Student: The target is a phosphotyrosine protein phosphatase I domain-containing protein from Actinomycetes.

Target sequence: MSPEHQKPSVLFVCSTNSGKSQMAAGLMRKEAGGRIDVHSGGTHPGTEVNEQSARSLREVGADMSGERPKPIDPGLLCSVDRVVILGQNAQLDPPEGVRVERWETDEPSQRGIEGEERMRLIRDDIAARVRALAEELTGGES

Starting nanobody: DVQLQASGGGSVQAGGSLRLSCVASQNLSDIAGMGWYRQVPGSQRERVALISNYRIKYAGSVEGRFTISRDNAKNSIYLQMNNLKPEDSAVYYCRAYTYNQYWGQGTQVTVSS

Modelled complex:
């Protein structure tokens, strides 16, 4: 078997797959390049990506503009190396043998921060977590 | 719902081979992933092998000895088990990875030294 088929893989999940999970995926694609196989999905997918989220990613050189919200693919759910659930509202029951973690990201609106500033703070929180996970999945290699 | 029928278990001596089969009642092209699990009395089921539209994965303890495969025309997956060891003795189960958590009936594998 070719070694390239053992590239680490991650599935980012939120409820609508329009904001946080798309941002995490876009930030991971930027952070890892082709070294990590990156996916996302929603438990209750929306119709289109969140434009504030997309704008906030472009500010840091990441991209989600070609993405659409989509349901979780069961084949990915059972086979990726890591599942990351963003937020408290997504309910997911992955099979045994799948490593799952939940990120409780910042919510700046609870302290009166709204609009683009709110989204940038959420993005930056996710970006820090993405960097840590990328290091873990690749063993810190660059 | 998906119904699963596992078969092919039996008794072999260490170093021997067995081939397990699992037949699904639903078209396999509609099932994104399937896997084999095993269980020894008093333990939790452990995943042994998985095949999906994206990849094949094995438990470290069986890698290089076991091979999972699927045949969509026969709605079946297989587990070829070579160089069997006494610690491979267990009830083996197959599972479909859909939104259902359905398990097939187990098939006993016994490896004697």

Tutor: All structures here are modeled, so every effect on binding is a prediction rather than a measurement.

Student: Numbering sequentially along each chain, the first candidate makes Ala32Val, Ser52Gln and Arg55Lys in the binder. What do the original residues touch?

Tutor: On the target, Ala32 rests against Pro74, Ser52 lies on Gly75 and hydrogen-bonds to Ser79, and Arg55 reaches Ser9, Asp37 and Ser79. Predicted affinity falls sharply, and no reliable complex emerges. Crowding at 32 or 52 is plausible, but the substitutions cannot be separated.

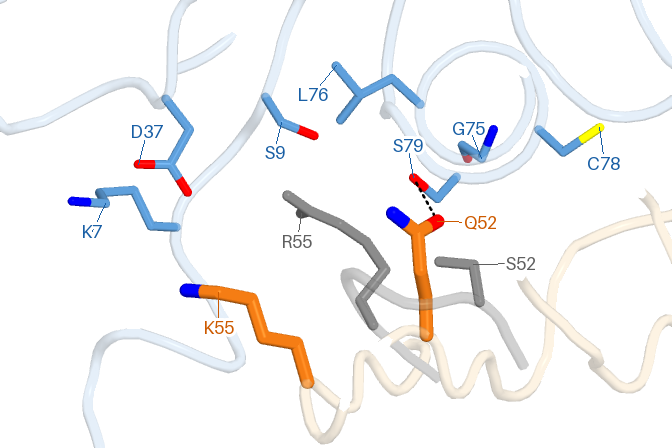
Ser52Gln and Arg55Lys near target Ser9, Asp37, Gly75 and Ser79, with old side chains gray, new ones orange and target residues blue. Here and below, any dashes link polar atoms that lie close in one sampled model; only those that persist from model to model count as bonds in the text.

Student: What about Ala32Gly alone, removing the CDR1 methyl that meets target Pro74?

Tutor: Computed binding goes up, making this the baseline. Gly32 only grazes target Gly75, while binder Arg55 gains a salt bridge to target Asp81 and binder Lys57 bonds to the target's Val80 backbone. A smaller, more flexible residue may let the loops settle better.

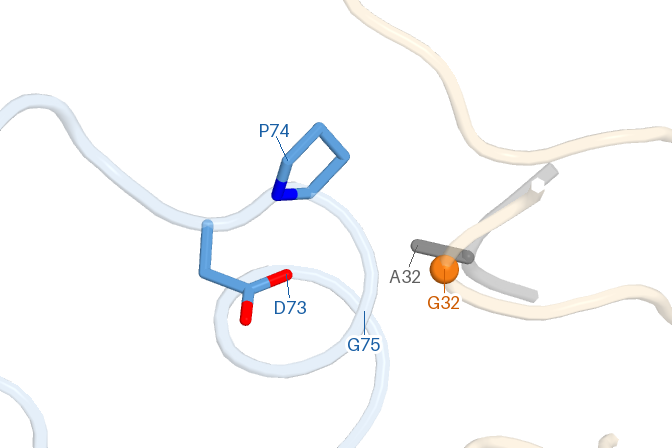
Ala32Gly beside target Asp73, Pro74 and Gly75.

Student: And Leu50Phe with Tyr54Ile, in CDR2?

Tutor: Leu50 sits against target Cys78 and Ser79; Tyr54 covers Asp73, Gly75 and Leu76 and hydrogen-bonds to Asp73. The pair is strongly disfavored by the calculation, leaving no trustworthy pose. Phenylalanine may be too bulky, and isoleucine cannot supply that hydrogen bond; either could be responsible.

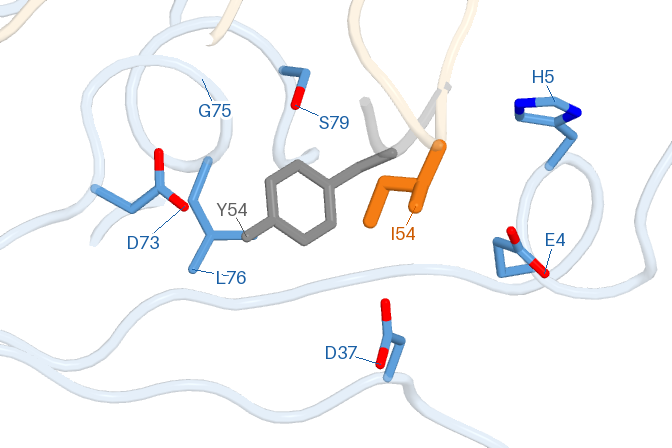
Tyr54Ile, laid onto the baseline's pose, near target Asp73, Gly75 and Leu76.

Student: How does Arg55Asn fare?

Tutor: Arg55 currently spans the target's Lys7 backbone, Ser9, Ser79 and Asp81. With asparagine, predicted affinity falls. Asn55 reaches only Ser79, and binder Arg47 loses its bond to the target's Cys78 backbone. The short, neutral amide probably cannot replace arginine's reach and charge.

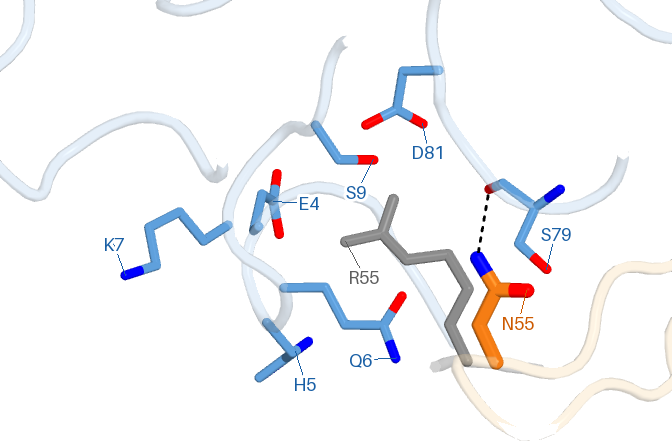
Arg55Asn among target Lys7, Ser9, Ser79 and Asp81.

Student: What happens with Arg95Tyr and Thr98Leu in CDR3?

Tutor: Arg95 lies against target Pro95 and pairs with Glu96, while Thr98 brushes Pro74. The combination is computed to be favorable and becomes the baseline. Both new residues touch only lightly, but binder Tyr97 gains packing on target Pro74 and Leu77, and binder Gln101 on Pro95. Better nonpolar packing by these neighbors may outweigh lost polar contacts at binder positions 55, 57 and 95.

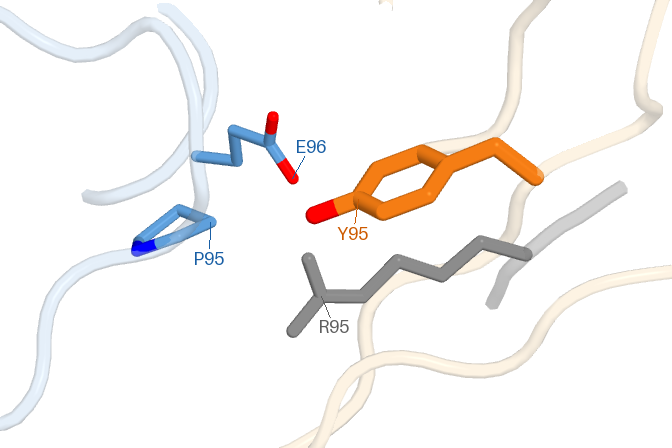
Arg95Tyr next to target Pro95 and Glu96.

Student: Suppose Ser52Ala removes the hydroxyl that bonds to target Ser79, at the residue resting on Gly75?

Tutor: Computed binding goes down steeply. Ala52 merely skims target Gly75, Cys78 and Ser79, and new contacts from binder Arg55 do not compensate. Since the size hardly changes, the hydrogen bond likely matters.

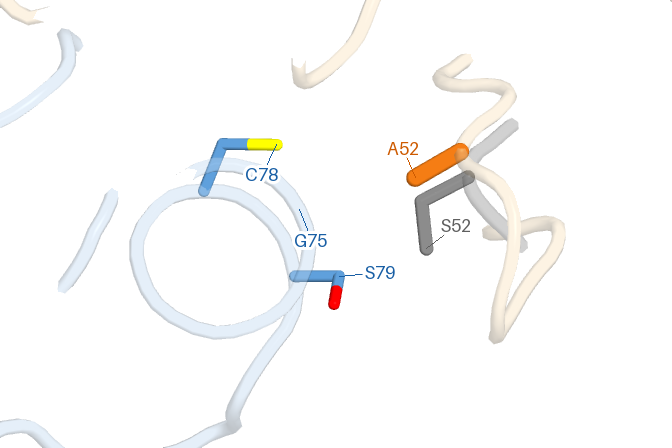
Ser52Ala facing target Gly75, Cys78 and Ser79.

Student: And Ser52Arg, offering target Gly75 and Ser79 a long hydrogen-bond donor?

Tutor: That is computed to be highly unfavorable, with no dependable binding pose. The site probably needs a residue that is both polar and small enough to fit against the target's helix.

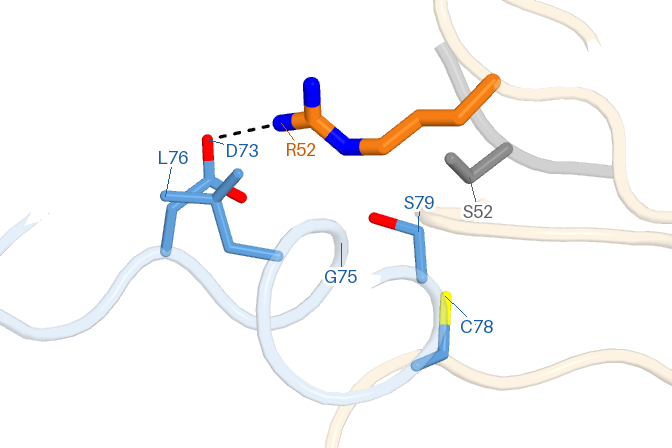
Ser52Arg near target Asp73, Gly75, Cys78 and Ser79.

Student: Next, Ser29Leu, Leu50Met and Gln101His together?

Tutor: Ser29 has no persistent target contact, Leu50 meets Cys78 and Ser79, and Gln101 touches Pro95 and the Glu96 backbone. Predicted affinity rises, and all three enter the baseline. Leu29 stays uninvolved, Met50 keeps Cys78, and His101 packs against target Asp93, bonding to its side chain and backbone. Binder Ile31 and Ser52 gain bonds to the target's Gly75 backbone, and binder Arg45 pairs with Glu96. The added polar contacts may explain the gain, though no substitution is isolated.

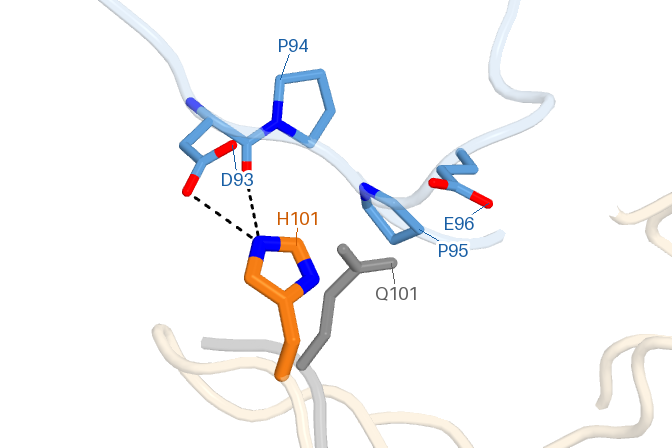
Gln101His by target Asp93, Pro94, Pro95 and Glu96.

Student: What does Arg55Tyr do?

Tutor: Here Arg55 touches target His5 and Ser79, bonds to Ser9 and the Lys7 backbone, and pairs with Asp81. Tyrosine is favored by the calculation and is carried forward. It packs against target Ser9, Asp37, Ser79 and Val80 and hydrogen-bonds to Asp37 and His39. A broad ring with a polar tip apparently suits this patch better than a flexible positive side chain.

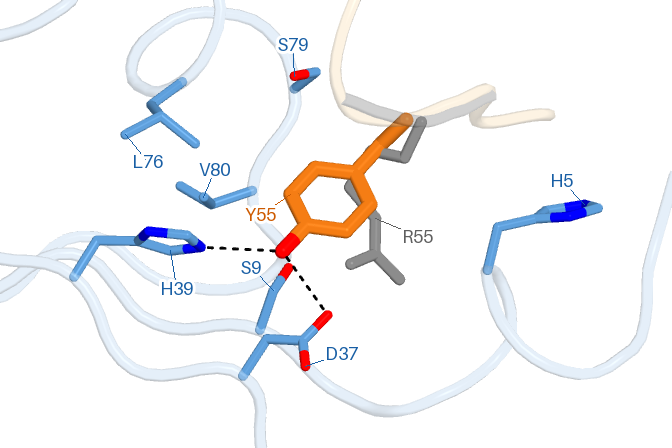
Arg55Tyr amid target Ser9, Asp37, His39, Ser79 and Val80.

Student: Then Tyr55Asp with Lys57Arg?

Tutor: Tyr55 holds the patch just described, and Lys57 rests on target Ser79 and pairs with Asp81. Predicted affinity falls a long way. Arg57 preserves those contacts, but Asp55 hardly reaches Ser79. Losing the ring and placing negative charge near target Asp37 and Asp81 is the likelier cause.

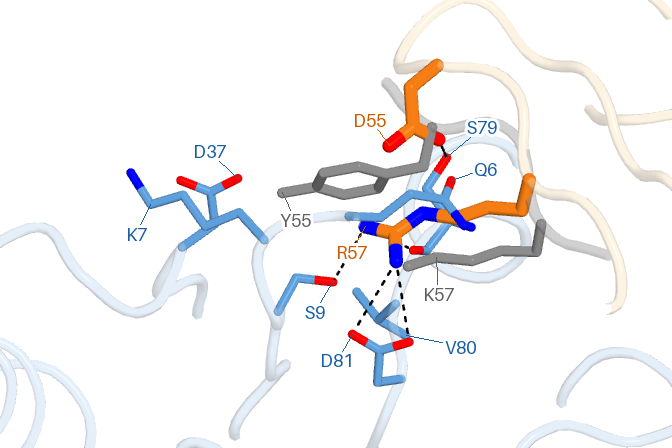
Tyr55Asp and Lys57Arg near target Asp37, Ser79 and Asp81.

Student: How about Ile56Leu, Tyr95Gly and Tyr97His?

Tutor: Ile56 lacks a lasting target contact, Tyr95 meets Pro95, and Tyr97 covers Pro74, Leu77, Cys78 and Pro95. This candidate is disfavored by the calculation. Leu56 grazes target Gln6, Gly95 loses contact, and His97 retains only Cys78 and Pro95. Reduced coverage of this nonpolar surface may be the cost.

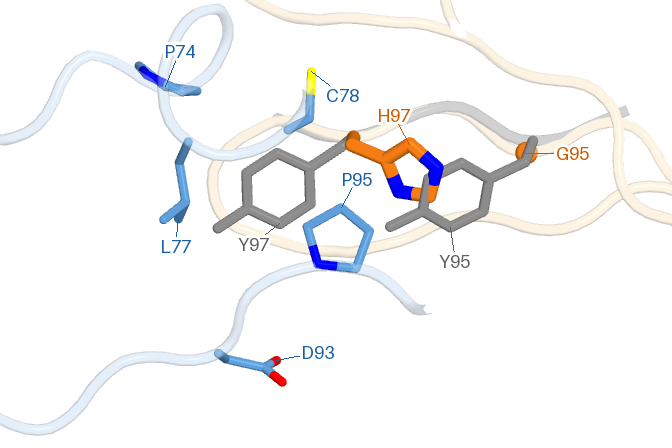
Tyr95Gly and Tyr97His opposite target Pro74, Leu77, Cys78 and Pro95.

Student: And Tyr95Phe, Leu98Ile and Tyr99Val?

Tutor: Tyr95 leans on target Pro95, and Leu98 and Tyr99 on Pro74. Computed binding goes down. Phe95 keeps its contact, but Ile98 scarcely touches Pro74 and Val99 comes away. Binder Ile31 and His101 also lose hydrogen bonds. The beta-branched replacements may cover Pro74 poorly, although the blame cannot be assigned.

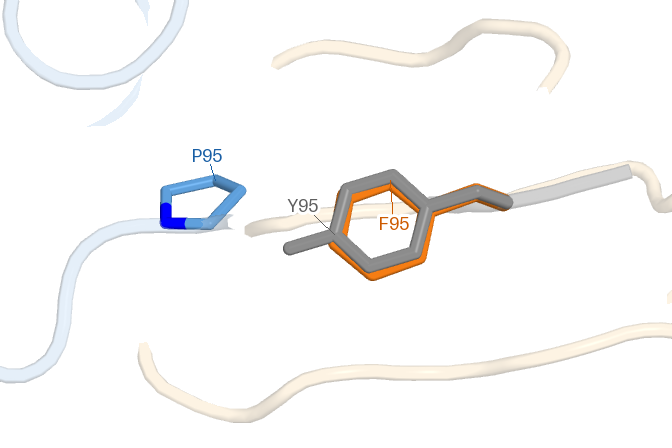
Tyr95Phe against target Pro95.

Student: What about Gly33Ser, Tyr55Arg and Tyr95Glu?

Tutor: Gly33 just brushes target Cys78, Tyr55 occupies the Asp37 and His39 patch, and Tyr95 meets Pro95. The set is computed to be very unfavorable, and no credible pose appears. Earlier baselines tolerate Arg55, so crowding by Ser33 or repulsion between binder Glu95 and target Glu96 may contribute.

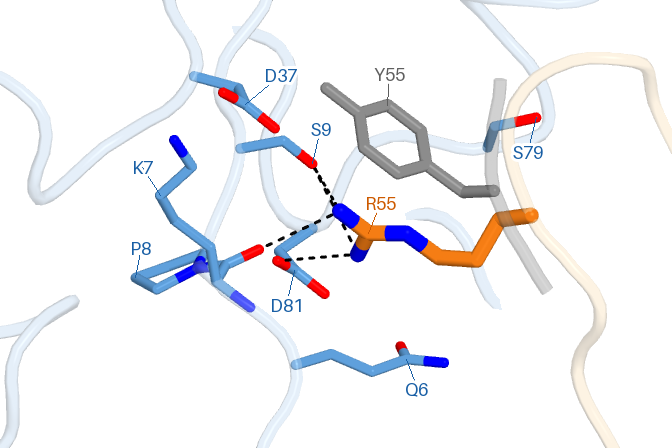
Tyr55Arg near target Lys7, Ser9, Asp37 and Asp81.

Student: Consider Tyr55Leu, putting a purely nonpolar residue where tyrosine bonds to target Asp37 and His39.

Tutor: Predicted affinity falls substantially. Leu55 still packs against target Ser79 and Val80 but loses Ser9, Asp37 and His39. Hydrophobicity alone seems insufficient.

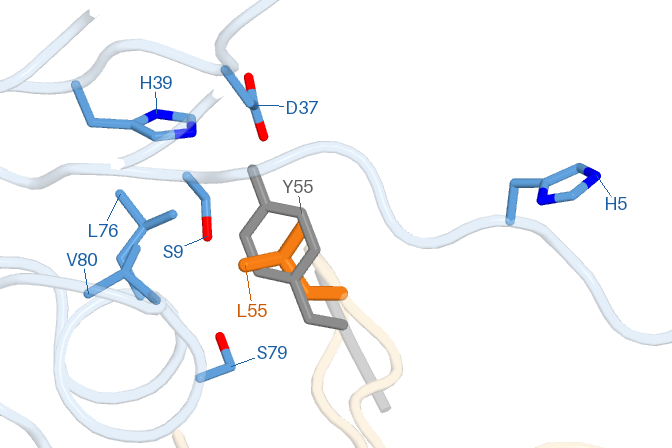
Tyr55Leu among target Ser9, Asp37, His39, Ser79 and Val80.

Student: And Tyr55Gln, offering that same patch an amide?

Tutor: The calculation heavily disfavors it. Gln55 makes only a hydrogen bond to target Ser9. Together with leucine's result, this suggests that tyrosine's advantage lies in combining packing with hydrogen bonding.

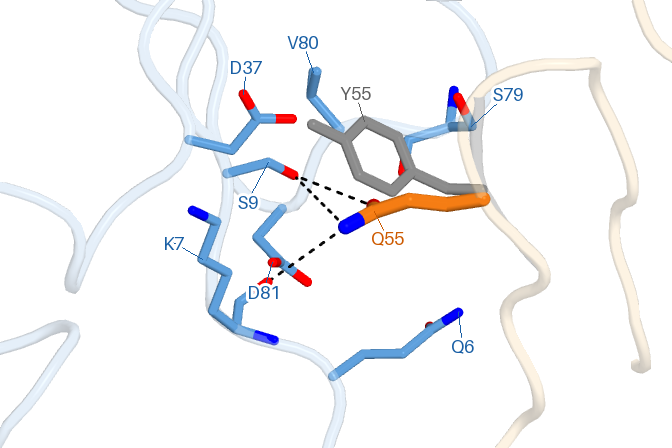
Tyr55Gln near target Ser9, Asp37, Ser79 and Val80.

Student: Which design is best overall?

Tutor: The baseline carrying Ser29Leu, Ala32Gly, Leu50Met, Arg55Tyr, Arg95Tyr, Thr98Leu and Gln101His. Its predicted binding is far better than the start's, with a confidently modeled interface.

Final sequence: DVQLQASGGGSVQAGGSLRLSCVASQNLLDIGGMGWYRQVPGSQRERVAMISNYYIKYAGSVEGRFTISRDNAKNSIYLQMNNLKPEDSAVYYCYAYLYNHYWGQGTQVTVSS

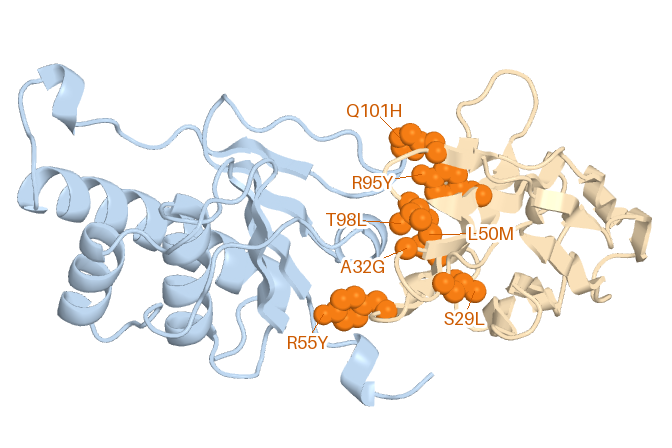
The final complex, with the target pale blue, the binder pale orange and side chains that differ from the start as orange spheres.

Student: So what does this target want from a binder?

Tutor: The predictions favor a close fit along its Pro74 to Ser79 helix, with glycine at binder position 32 and a small hydroxyl at 52. Position 55 does best with tyrosine, reaching target Asp37 and His39. The modeled interface also uses Tyr54 at target Asp73, a positive residue at 57 for Asp81, and His101 at Asp93, while framework Tyr37 and Arg47 bond to the target's backbone. Aromatic or large nonpolar residues at 95 and 97 to 99 appear to suit target Pro74, Leu77, Cys78 and Pro95, though that evidence comes from combined substitutions. The calculations argue against enlarging Ser52 or removing its hydroxyl, placing short, acidic or purely nonpolar residues at 55, and shrinking the CDR3 rings.